User: A tryptophan on a helix sits among acidic residues in the site my nanobody faces. The target is a GNAT family acetyltransferase from Pseudovibrio.

Target: MTLILSSDDAPHFLTQLCDWFAQEWGELDPVNLRQSDLEGPSPLLAISEEGKLIGGLAFTIAPEPQSTTNSIWINALLVAPEHRRKGIASKLVSAAEKAAALKGITELFVYTEYAALYTGCFWELLETKEGNSVLSKALEPRVREEPL

Starting nanobody: EVQLVESGGGLVQPGGSLRLSCAASGFTSSRASMAWFRQAPGKEREGVSGIIGRRGRTYYADSVKGRFTISSDNAKNTVYLQMNSLRPEDTAVYYCARANFYGPPWLYVGFMEYWGKGTLVTVSS

This is the structural model for those sequences.
Amino acid sequence: MTLILSSDDAPHFLTQLCDWFAQEWGELDPVNLRQSDLEGPSPLLAISEEGKLIGGLAFTIAPEPQSTTNSIWINALLVAPEHRRKGIASKLVSAAEKAAALKGITELFVYTEYAALYTGCFWELLETKEGNSVLSKALEPRVREEPL
Amino acid sequence: EVQLVESGGGLVQPGGSLRLSCAASGFTSSRASMAWFRQAPGKEREGVSGIIGRRGRTYYADSVKGRFTISSDNAKNTVYLQMNSLRPEDTAVYYCARANFYGPPWLYVGFMEYWGKGTLVTVSS
């Protein structure tokens, strides 16, 4: 059974996840959040039954489409190749919605080549250009506990 | 203290070529993702091409695919845009940008944290 955890609960995996992201999309400069009241959730981890990191998802702050208003975006989602096509990406997206809602975030955004993953999670497609899509999901605050 | 400086713009006839350069300085990593954007008069700034840091994967807008080539020299902290078969509609100020966002950010202005001042490319008879 795959566990979805906040990196706050298992911080020793965070370095490995960041290395995977950097290999896929390049290294980031140190984050410089200038006087923002907006705070996204910590990265999420997918952990196998054997206790290995098999995927993850991270958030960032960026302007909404055609706006100067900042919002929370999912900016990275990876699943290890040998664990793909098993619903892990969808579980990570659903956990991201829950984590954001718990922090009082009312809308999430994503930029992706894989719009079908998100429309399958009932995200709204906002635009598509050259194989990339922007989608959003309106969130309601949630105060419930569920097994993962 | 961080800086991106574009060069290589100019006037060129349709069908001609130019090579743009973007020198980066003051950044802690030479392997961050970089992109070229352009802004034509009266238009919004749009993504042209991007290159993913360590892997060197490249992306192109459909309008320039096959004509433009992005490359990097990480030892010199420099990114290049080779522009061939230039057309009048390629006339724009070209900007170098550096992403601080995971993923393939080259199409979306809002994912770029650092910008150069731009270099003008004019394609005209």

Expert: That is the target's Trp25, touched by the binder's Ser33, Ile52 and Tyr102. The binder's CDR3 loop also lies against strands carrying target Trp73 and Tyr111. Numbering runs sequentially along each chain, without an antibody scheme. The structures and the effects of substitutions are all inferred from computation, not measured.

User: Call the best design so far the baseline. In CDR1, Ser33 hydrogen-bonds to the backbone of target Trp25. Would you expect Ser33 to Asn to destabilise the complex?

Expert: No, predicted stability stays about the same, so the baseline stands. Asn33 only grazes Trp25, and the binder's Ser29 and Asn100 lose hydrogen bonds, while its Arg31 meets target Glu27. The serine's bond appears dispensable.

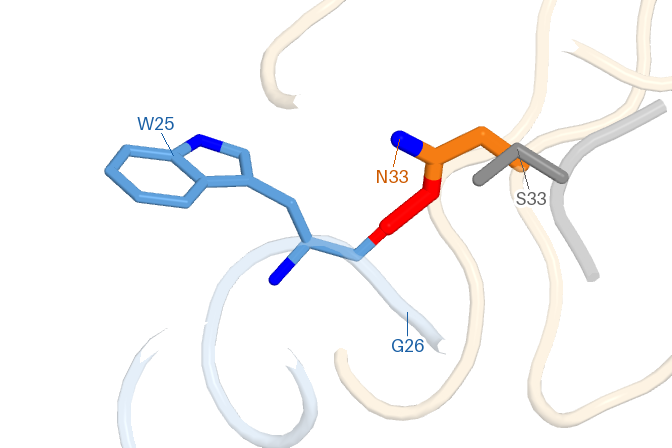
Ser33 to Asn beside target Trp25 and Gly26, with the old side chain gray, the new one orange and target residues blue. Throughout, dashed lines are the polar contacts of just the one model drawn; the text goes by what most predictions agree on, which may be fewer bonds.

User: Ala99 in CDR3 has no lasting target contact. Would ordering Ala99 to Pro give me a better binder?

Expert: Yes, a better one is predicted, and Pro99 enters the baseline. It merely brushes target Leu28. At target Asp29, the binder gains contact through Phe27 and loses Asn100's hydrogen bond. Proline may help by stiffening the loop in a useful shape.

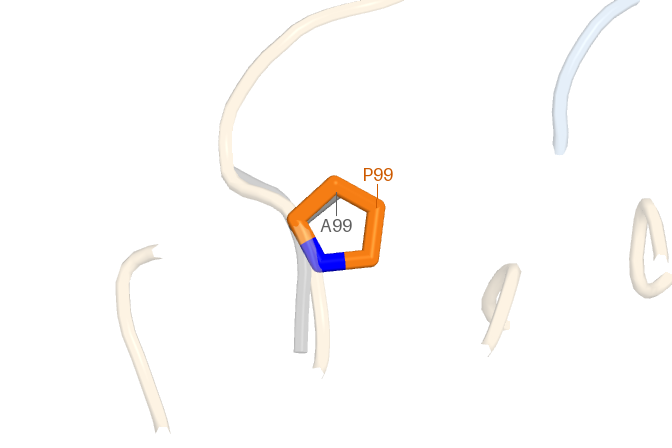
Ala99 to Pro, with no target residue near enough to draw.

User: The binder's Tyr114, ending CDR3, grazes target Asp29 and Val31. Would Tyr114 to Phe count as affinity-maturing?

Expert: No, predicted affinity stays flat, and tyrosine remains. Phenylalanine settles against target Val31 and Leu33, a reasonable hydrophobic match that apparently adds little.

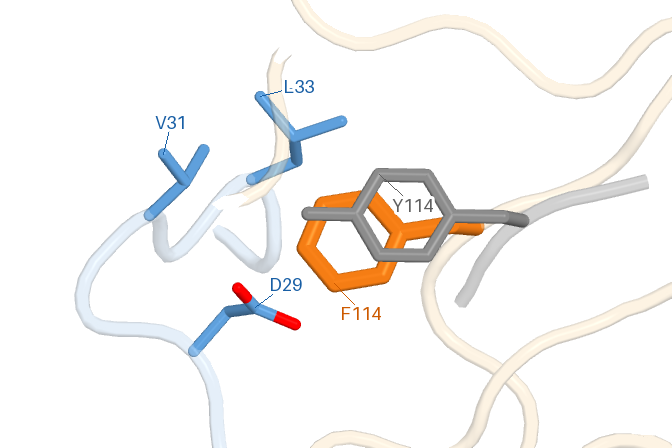
Tyr114 to Phe near target Asp29, Val31 and Leu33.

User: In CDR3, Gly103 skims target Trp25 and Asn75, while Tyr108 rests on target Trp73 and hydrogen-bonds to the backbone of Pro63 and Glu64. Could Gly103 to Ala with Tyr108 to Gly boost binding?

Expert: No, predicted binding drops sharply, and both are discarded. No reliable arrangement of the complex emerges. Crowding at 103 or losing the ring at 108 could be responsible.

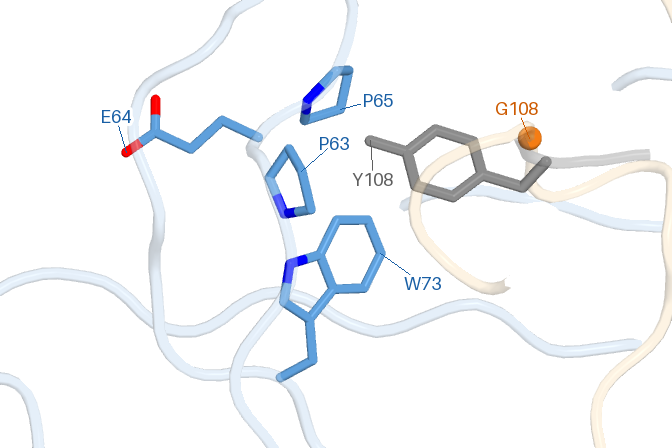
Tyr108 to Gly, overlaid on the earlier pose, with target Pro63, Glu64, Pro65 and Trp73.

User: Tyr102 in CDR3 nestles among target Phe21, Trp25, Leu28 and Ala76. Can the Tyr102 to Trp variant out-bind the baseline?

Expert: No, it is predicted to tie, leaving the baseline unchanged. The larger ring exchanges Ala76 for target Cys18, and the residue hydrogen-bonds with target Gly26 and Asn75. The binder's Tyr108 loses its bonds to the target backbone, possibly offsetting those gains.

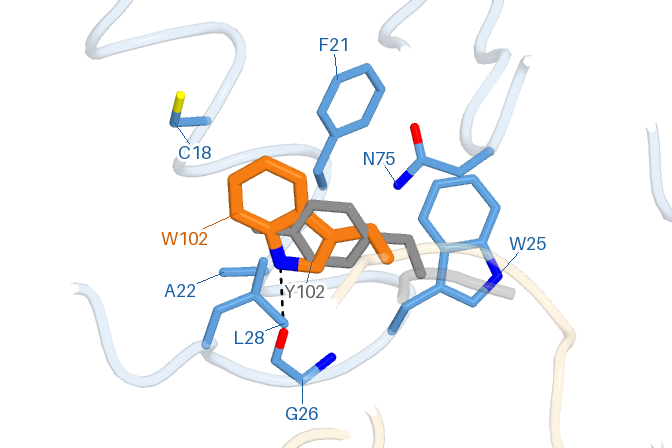
Tyr102 to Trp among target Cys18, Phe21, Trp25, Gly26, Leu28 and Asn75.

User: The binder's Phe111, in CDR3, lies against target Ala62, Trp73 and Tyr111. Its Glu113 touches target Asn32 and bonds to Leu33's backbone, and its Tyr114 grazes Asp29 and Val31. Tell me plainly whether combining Phe111 to Pro, Glu113 to Lys and Tyr114 to Leu helps or harms.

Expert: It severely harms predicted binding and is dropped. The binder cannot be placed with confidence, so contacts offer no explanation. Lost rings, a constrained backbone and a reversed charge are all candidates.

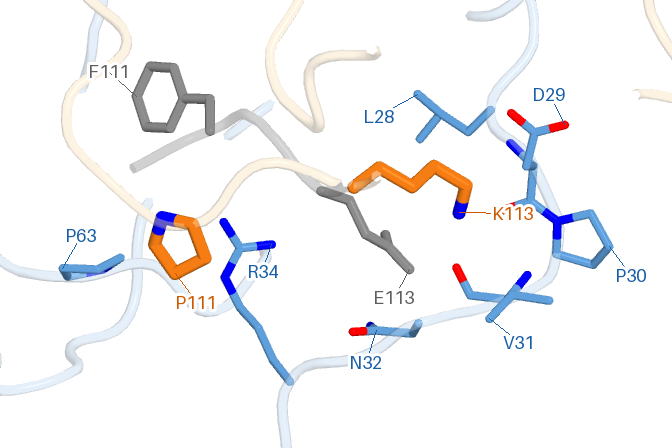
Phe111 to Pro and Glu113 to Lys, overlaid on the earlier pose, near target Asp29, Asn32, Arg34 and Pro63.

User: Starting from those same contacts, would you expect Phe111 to Ile with Glu113 to Phe to destabilise the complex?

Expert: Yes, it is predicted to be less stable, so neither stays. Ile111 barely reaches target Tyr111, Phe113 only skims target Asn32, and the binder's Tyr108 loses its hydrogen bonds. A branched side chain may replace the flat ring poorly, though losing glutamate could also matter.

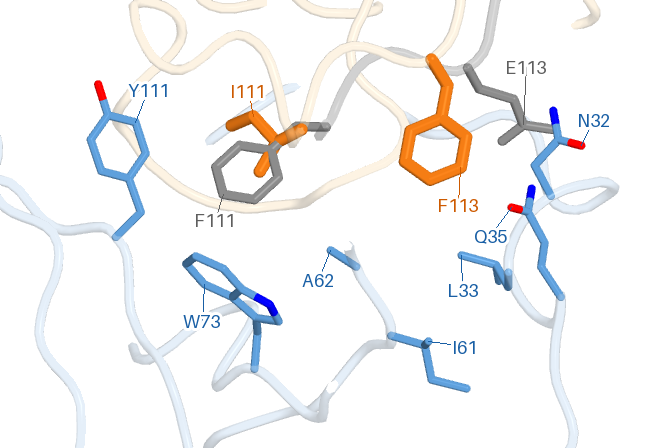
Glu113 to Phe and Phe111 to Ile with target Asn32, Leu33, Ala62, Trp73 and Tyr111.

User: Next to Phe111 and its aromatic contacts, the binder's Gly110 hydrogen-bonds through its backbone to target Arg34. Would ordering Gly110 to Val with Phe111 to Arg give me a better binder?

Expert: No, a worse one is predicted, and the baseline holds. Val110 leans on target Pro63, but Arg111 hardly touches target Asn75 and Tyr111. A charge probably suits this aromatic patch poorly, and the Arg34 bond is gone too.

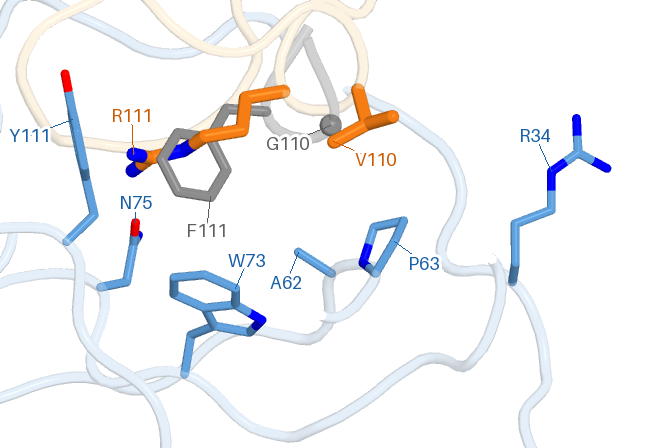
Phe111 to Arg and Gly110 to Val near target Arg34, Pro63, Trp73 and Tyr111.

User: In CDR3, Phe101 touches target Thr60 and Asn75, Tyr102 sits by target Phe21 and Trp25, and Pro105 brushes target Tyr111. Would Phe101 to Val, Tyr102 to Trp and Pro105 to Ser together mature affinity?

Expert: Yes, predicted affinity improves, and all three join the baseline. Val101 keeps Thr60, and Ser105 still brushes Tyr111. Trp102 contacts target Cys18, Phe21, Ala22, Trp25 and Leu28 and hydrogen-bonds with Gly26 and Asn75, while the binder's Pro104 gains Trp25. Since tryptophan alone ties, the other substitutions may help it settle or contribute independently.

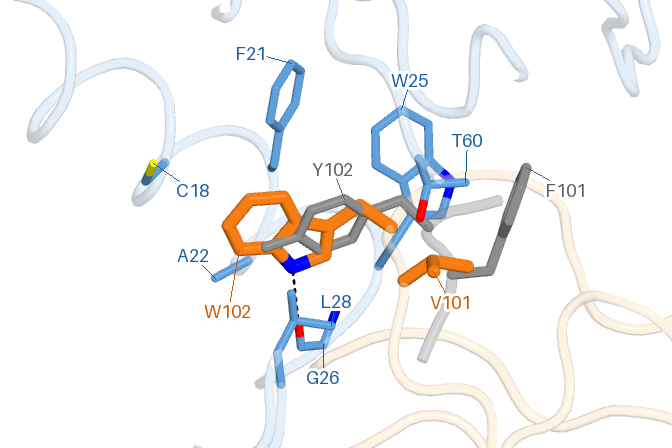
Tyr102 to Trp and Phe101 to Val with target Cys18, Phe21, Ala22, Trp25, Leu28 and Thr60.

User: Phe27 in CDR1 touches target Asp29, which the binder's Tyr114 grazes. Arg54 in CDR2 lies on target Ala22 and Gln23 and forms a salt bridge with Glu27. Could Phe27 to Tyr, Arg54 to Ser and Tyr114 to Phe boost binding?

Expert: No, predicted binding stays level, so none is adopted. Tyr27 adds target Pro30, Phe114 skims Asp29, and Ser54 hydrogen-bonds to the backbone of target Gln23 and Gly26, perhaps compensating for the salt bridge.

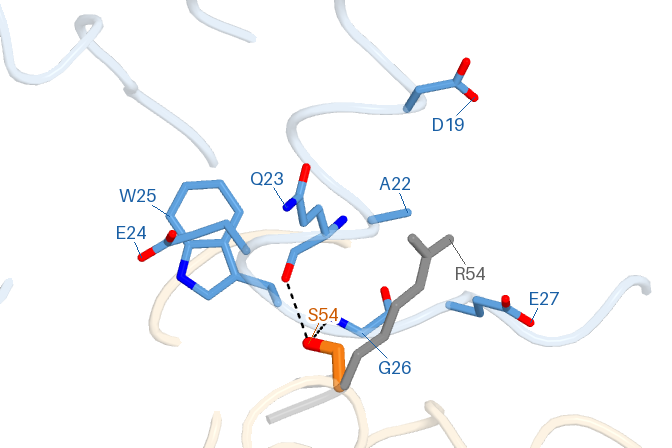
Arg54 to Ser beside target Ala22, Gln23, Gly26 and Glu27.

User: With Phe27 still on target Asp29, Arg54 paired with Glu27 and Phe111 on the aromatic patch, can a variant with Phe27 to Leu, Arg54 to Ser and Phe111 to Leu out-bind the baseline?

Expert: No, it is predicted to fall short and is set aside. Ser54 again bonds to the target backbone, but Leu27 scarcely reaches Asp29, and Leu111 retains only target Tyr111. Serine is tolerated in the previous variant, so suspicion falls on the lost rings.

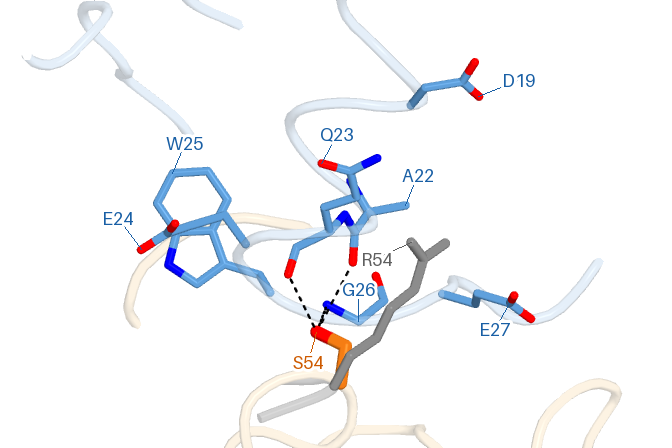
Arg54 to Ser near target Asp19, Ala22, Gln23, Gly26 and Glu27.

User: In CDR3, Val101 touches target Thr60, and Pro104 rests against target Trp25 and Tyr111. Tell me plainly whether Val101 to Phe with Pro104 to Asp helps or harms.

Expert: It harms predicted binding, so the baseline remains. Phe101 regains target Asn75, while Asp104 hydrogen-bonds to Trp25 but loses the packing against both rings. Placing a charge there is plausibly costly, although its effect is not isolated.

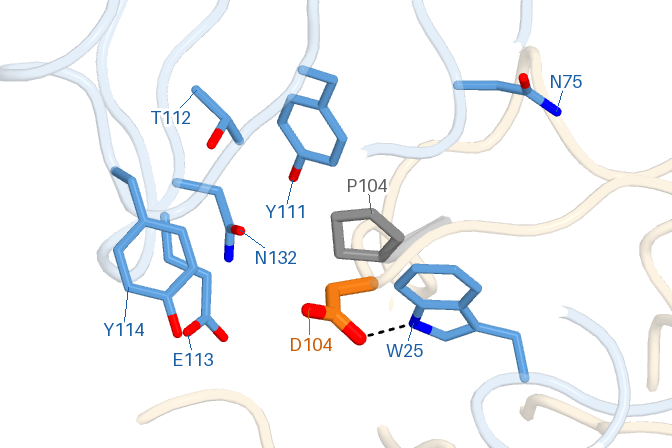
Pro104 to Asp with target Trp25, Asn75, Tyr111 and Asn132.

User: The binder's Gly103 lightly touches target Trp25 and Asn75. Would you expect Gly103 to Tyr to destabilise the complex?

Expert: Yes, the predicted loss is large, and glycine stays. Tyr103 presses against both residues and hydrogen-bonds to Asn75, but neighbouring Trp102 loses target Ala22, Trp25 and Gly26, meeting Ala58 and Ala76 instead. The added bulk seems to displace the tryptophan.

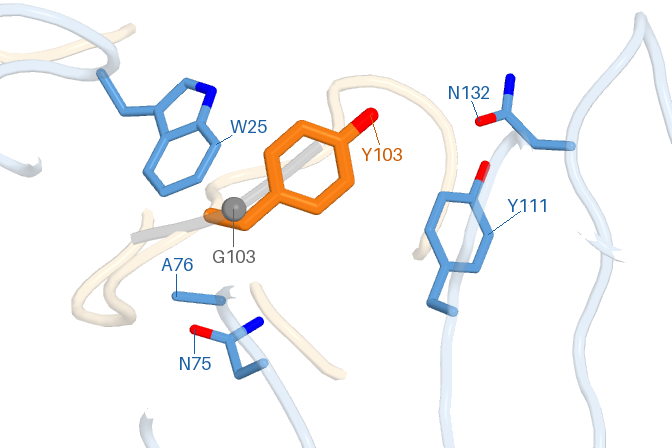
Gly103 to Tyr among target Trp25, Asn75, Ala76 and Tyr111.

User: Ser29 in CDR1 touches target Glu27, and Leu107 in CDR3 lies against target Lys129 and Glu130. Would ordering Ser29 to Val with Leu107 to Gly give me a better binder?

Expert: Yes, a better one is predicted, and it becomes the baseline. Val29 has no persistent contact, while Gly107's backbone hydrogen-bonds to target Tyr111. Target Glu27 gains a salt bridge from the binder's Arg31 and a hydrogen bond from its Arg98, which gives up target Asp29. Either that rearrangement or removing leucine from charged surroundings could explain the gain.

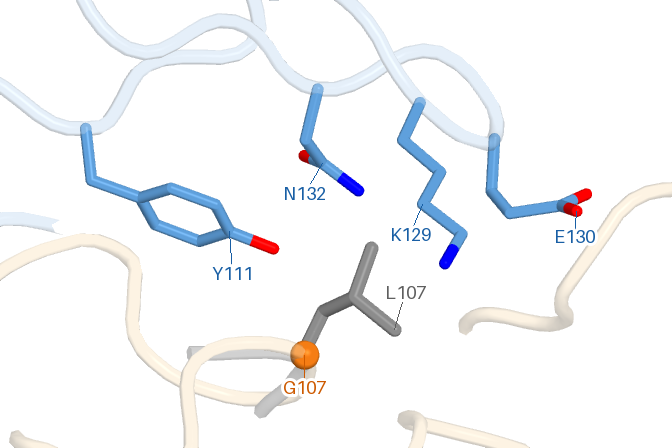
Leu107 to Gly near target Tyr111, Lys129, Glu130 and Asn132.

User: Arg55 in CDR2 forms a salt bridge with target Glu24, and Phe111 still covers target Ala62, Trp73 and Tyr111. Would Arg55 to Ile with Phe111 to Arg be affinity-maturing?

Expert: No, predicted affinity erodes, and neither is kept. Ile55 only grazes target Gln23 and Glu24, and Arg111 finds no stable partner. Losing the charge pair and the ring may both contribute.

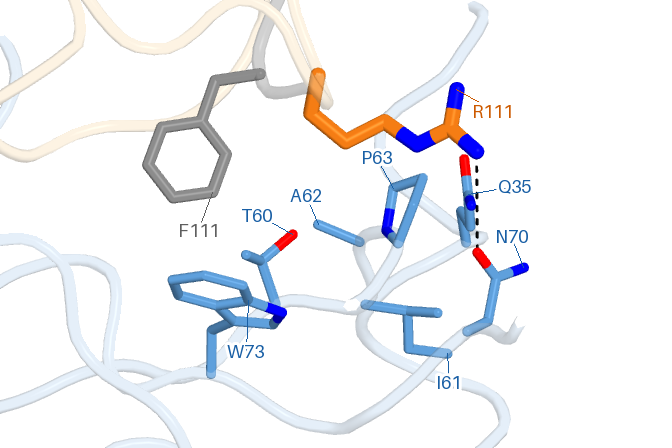
Phe111 to Arg with target Thr60, Ala62, Pro63 and Trp73.

User: The binder's Arg54 now contacts target Gln23 and pairs with Glu27, with Phe111 on its usual patch. Could Arg54 to Leu with Phe111 to Pro boost binding?

Expert: No, predicted binding falls steeply, so the baseline stands. Leu54 contacts target Ala22 and Gln23 without the salt bridge, Pro111 keeps only target Ala62, and the binder's framework releases target Glu130. Lost aromatic packing is again a likely contributor.

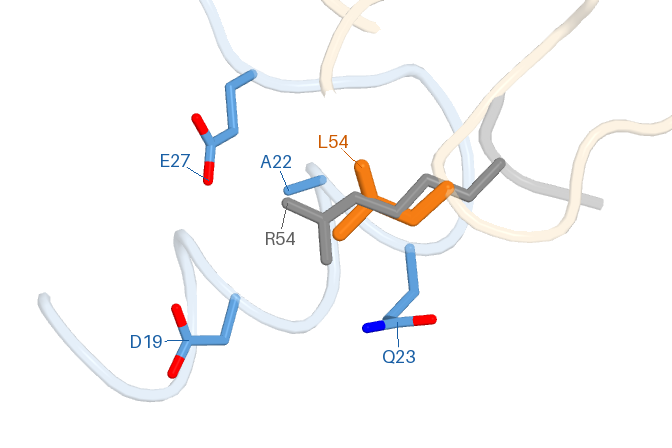
Arg54 to Leu beside target Asp19, Ala22, Gln23 and Glu27.

User: The binder's Ser33 still bonds to the backbone of target Trp25. Can the Ser33 to Phe variant out-bind the baseline?

Expert: No, it is predicted to tie, and serine stays. Phe33 just skims target Trp25 and Gly26, while contacts elsewhere are both gained and lost. As with asparagine, this position seems tolerant.

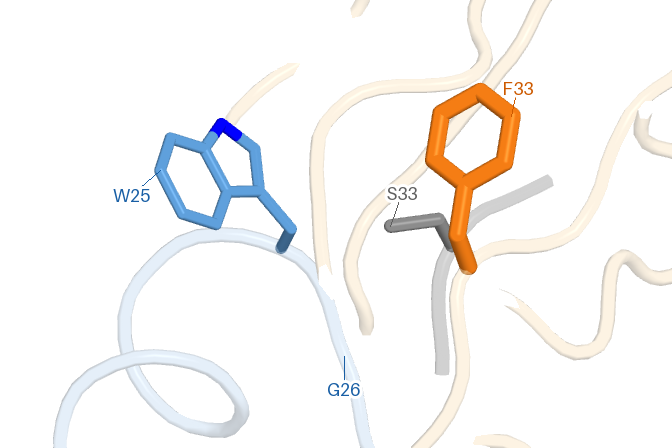
Ser33 to Phe beside target Trp25 and Gly26.

User: Which design comes out best overall?

Expert: The one carrying Ser29 to Val, Ala99 to Pro, Phe101 to Val, Tyr102 to Trp, Pro105 to Ser and Leu107 to Gly. It is predicted to bind far better than the start, with a confidently modelled interface.

Final nanobody: EVQLVESGGGLVQPGGSLRLSCAASGFTVSRASMAWFRQAPGKEREGVSGIIGRRGRTYYADSVKGRFTISSDNAKNTVYLQMNSLRPEDTAVYYCARPNVWGPSWGYVGFMEYWGKGTLVTVSS

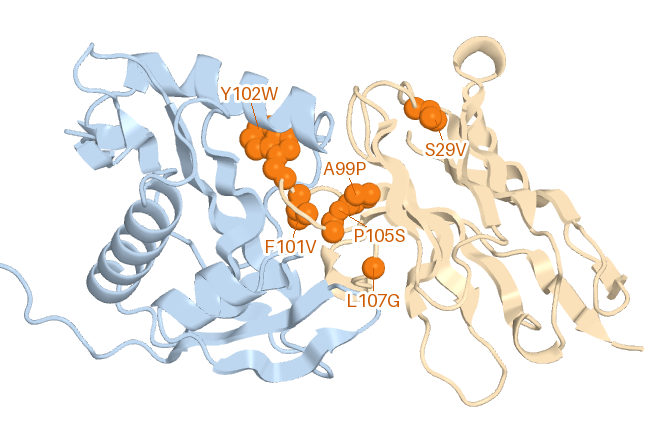
The final complex, with the target pale blue, the binder pale orange and side chains that differ from the start as orange spheres.

User: What does this target want from a binder?

Expert: The predictions favor an interface carried by CDR3. They favor a large aromatic at binder position 102 beside target Phe21 and Trp25, glycine at 103, and proline at 104 against target Trp25 and Tyr111. They also favor keeping the binder's Tyr108 and Phe111 on target Trp73. Every variant replacing Phe111 fares worse, although substitutions at 104, 108 and 111 always come with others.

Pro99 is favored on its own, whereas Val101, Trp102 and Ser105 gain as a group, as do Val29 and Gly107. Binder arginines complement target Glu24 and Glu27, though serine can be tolerated at 54, and binder positions 33 and 114 accept some change. The predictions disfavor bulk at 103 and combinations that put a charge at 104 or strip the ring from 108 or 111.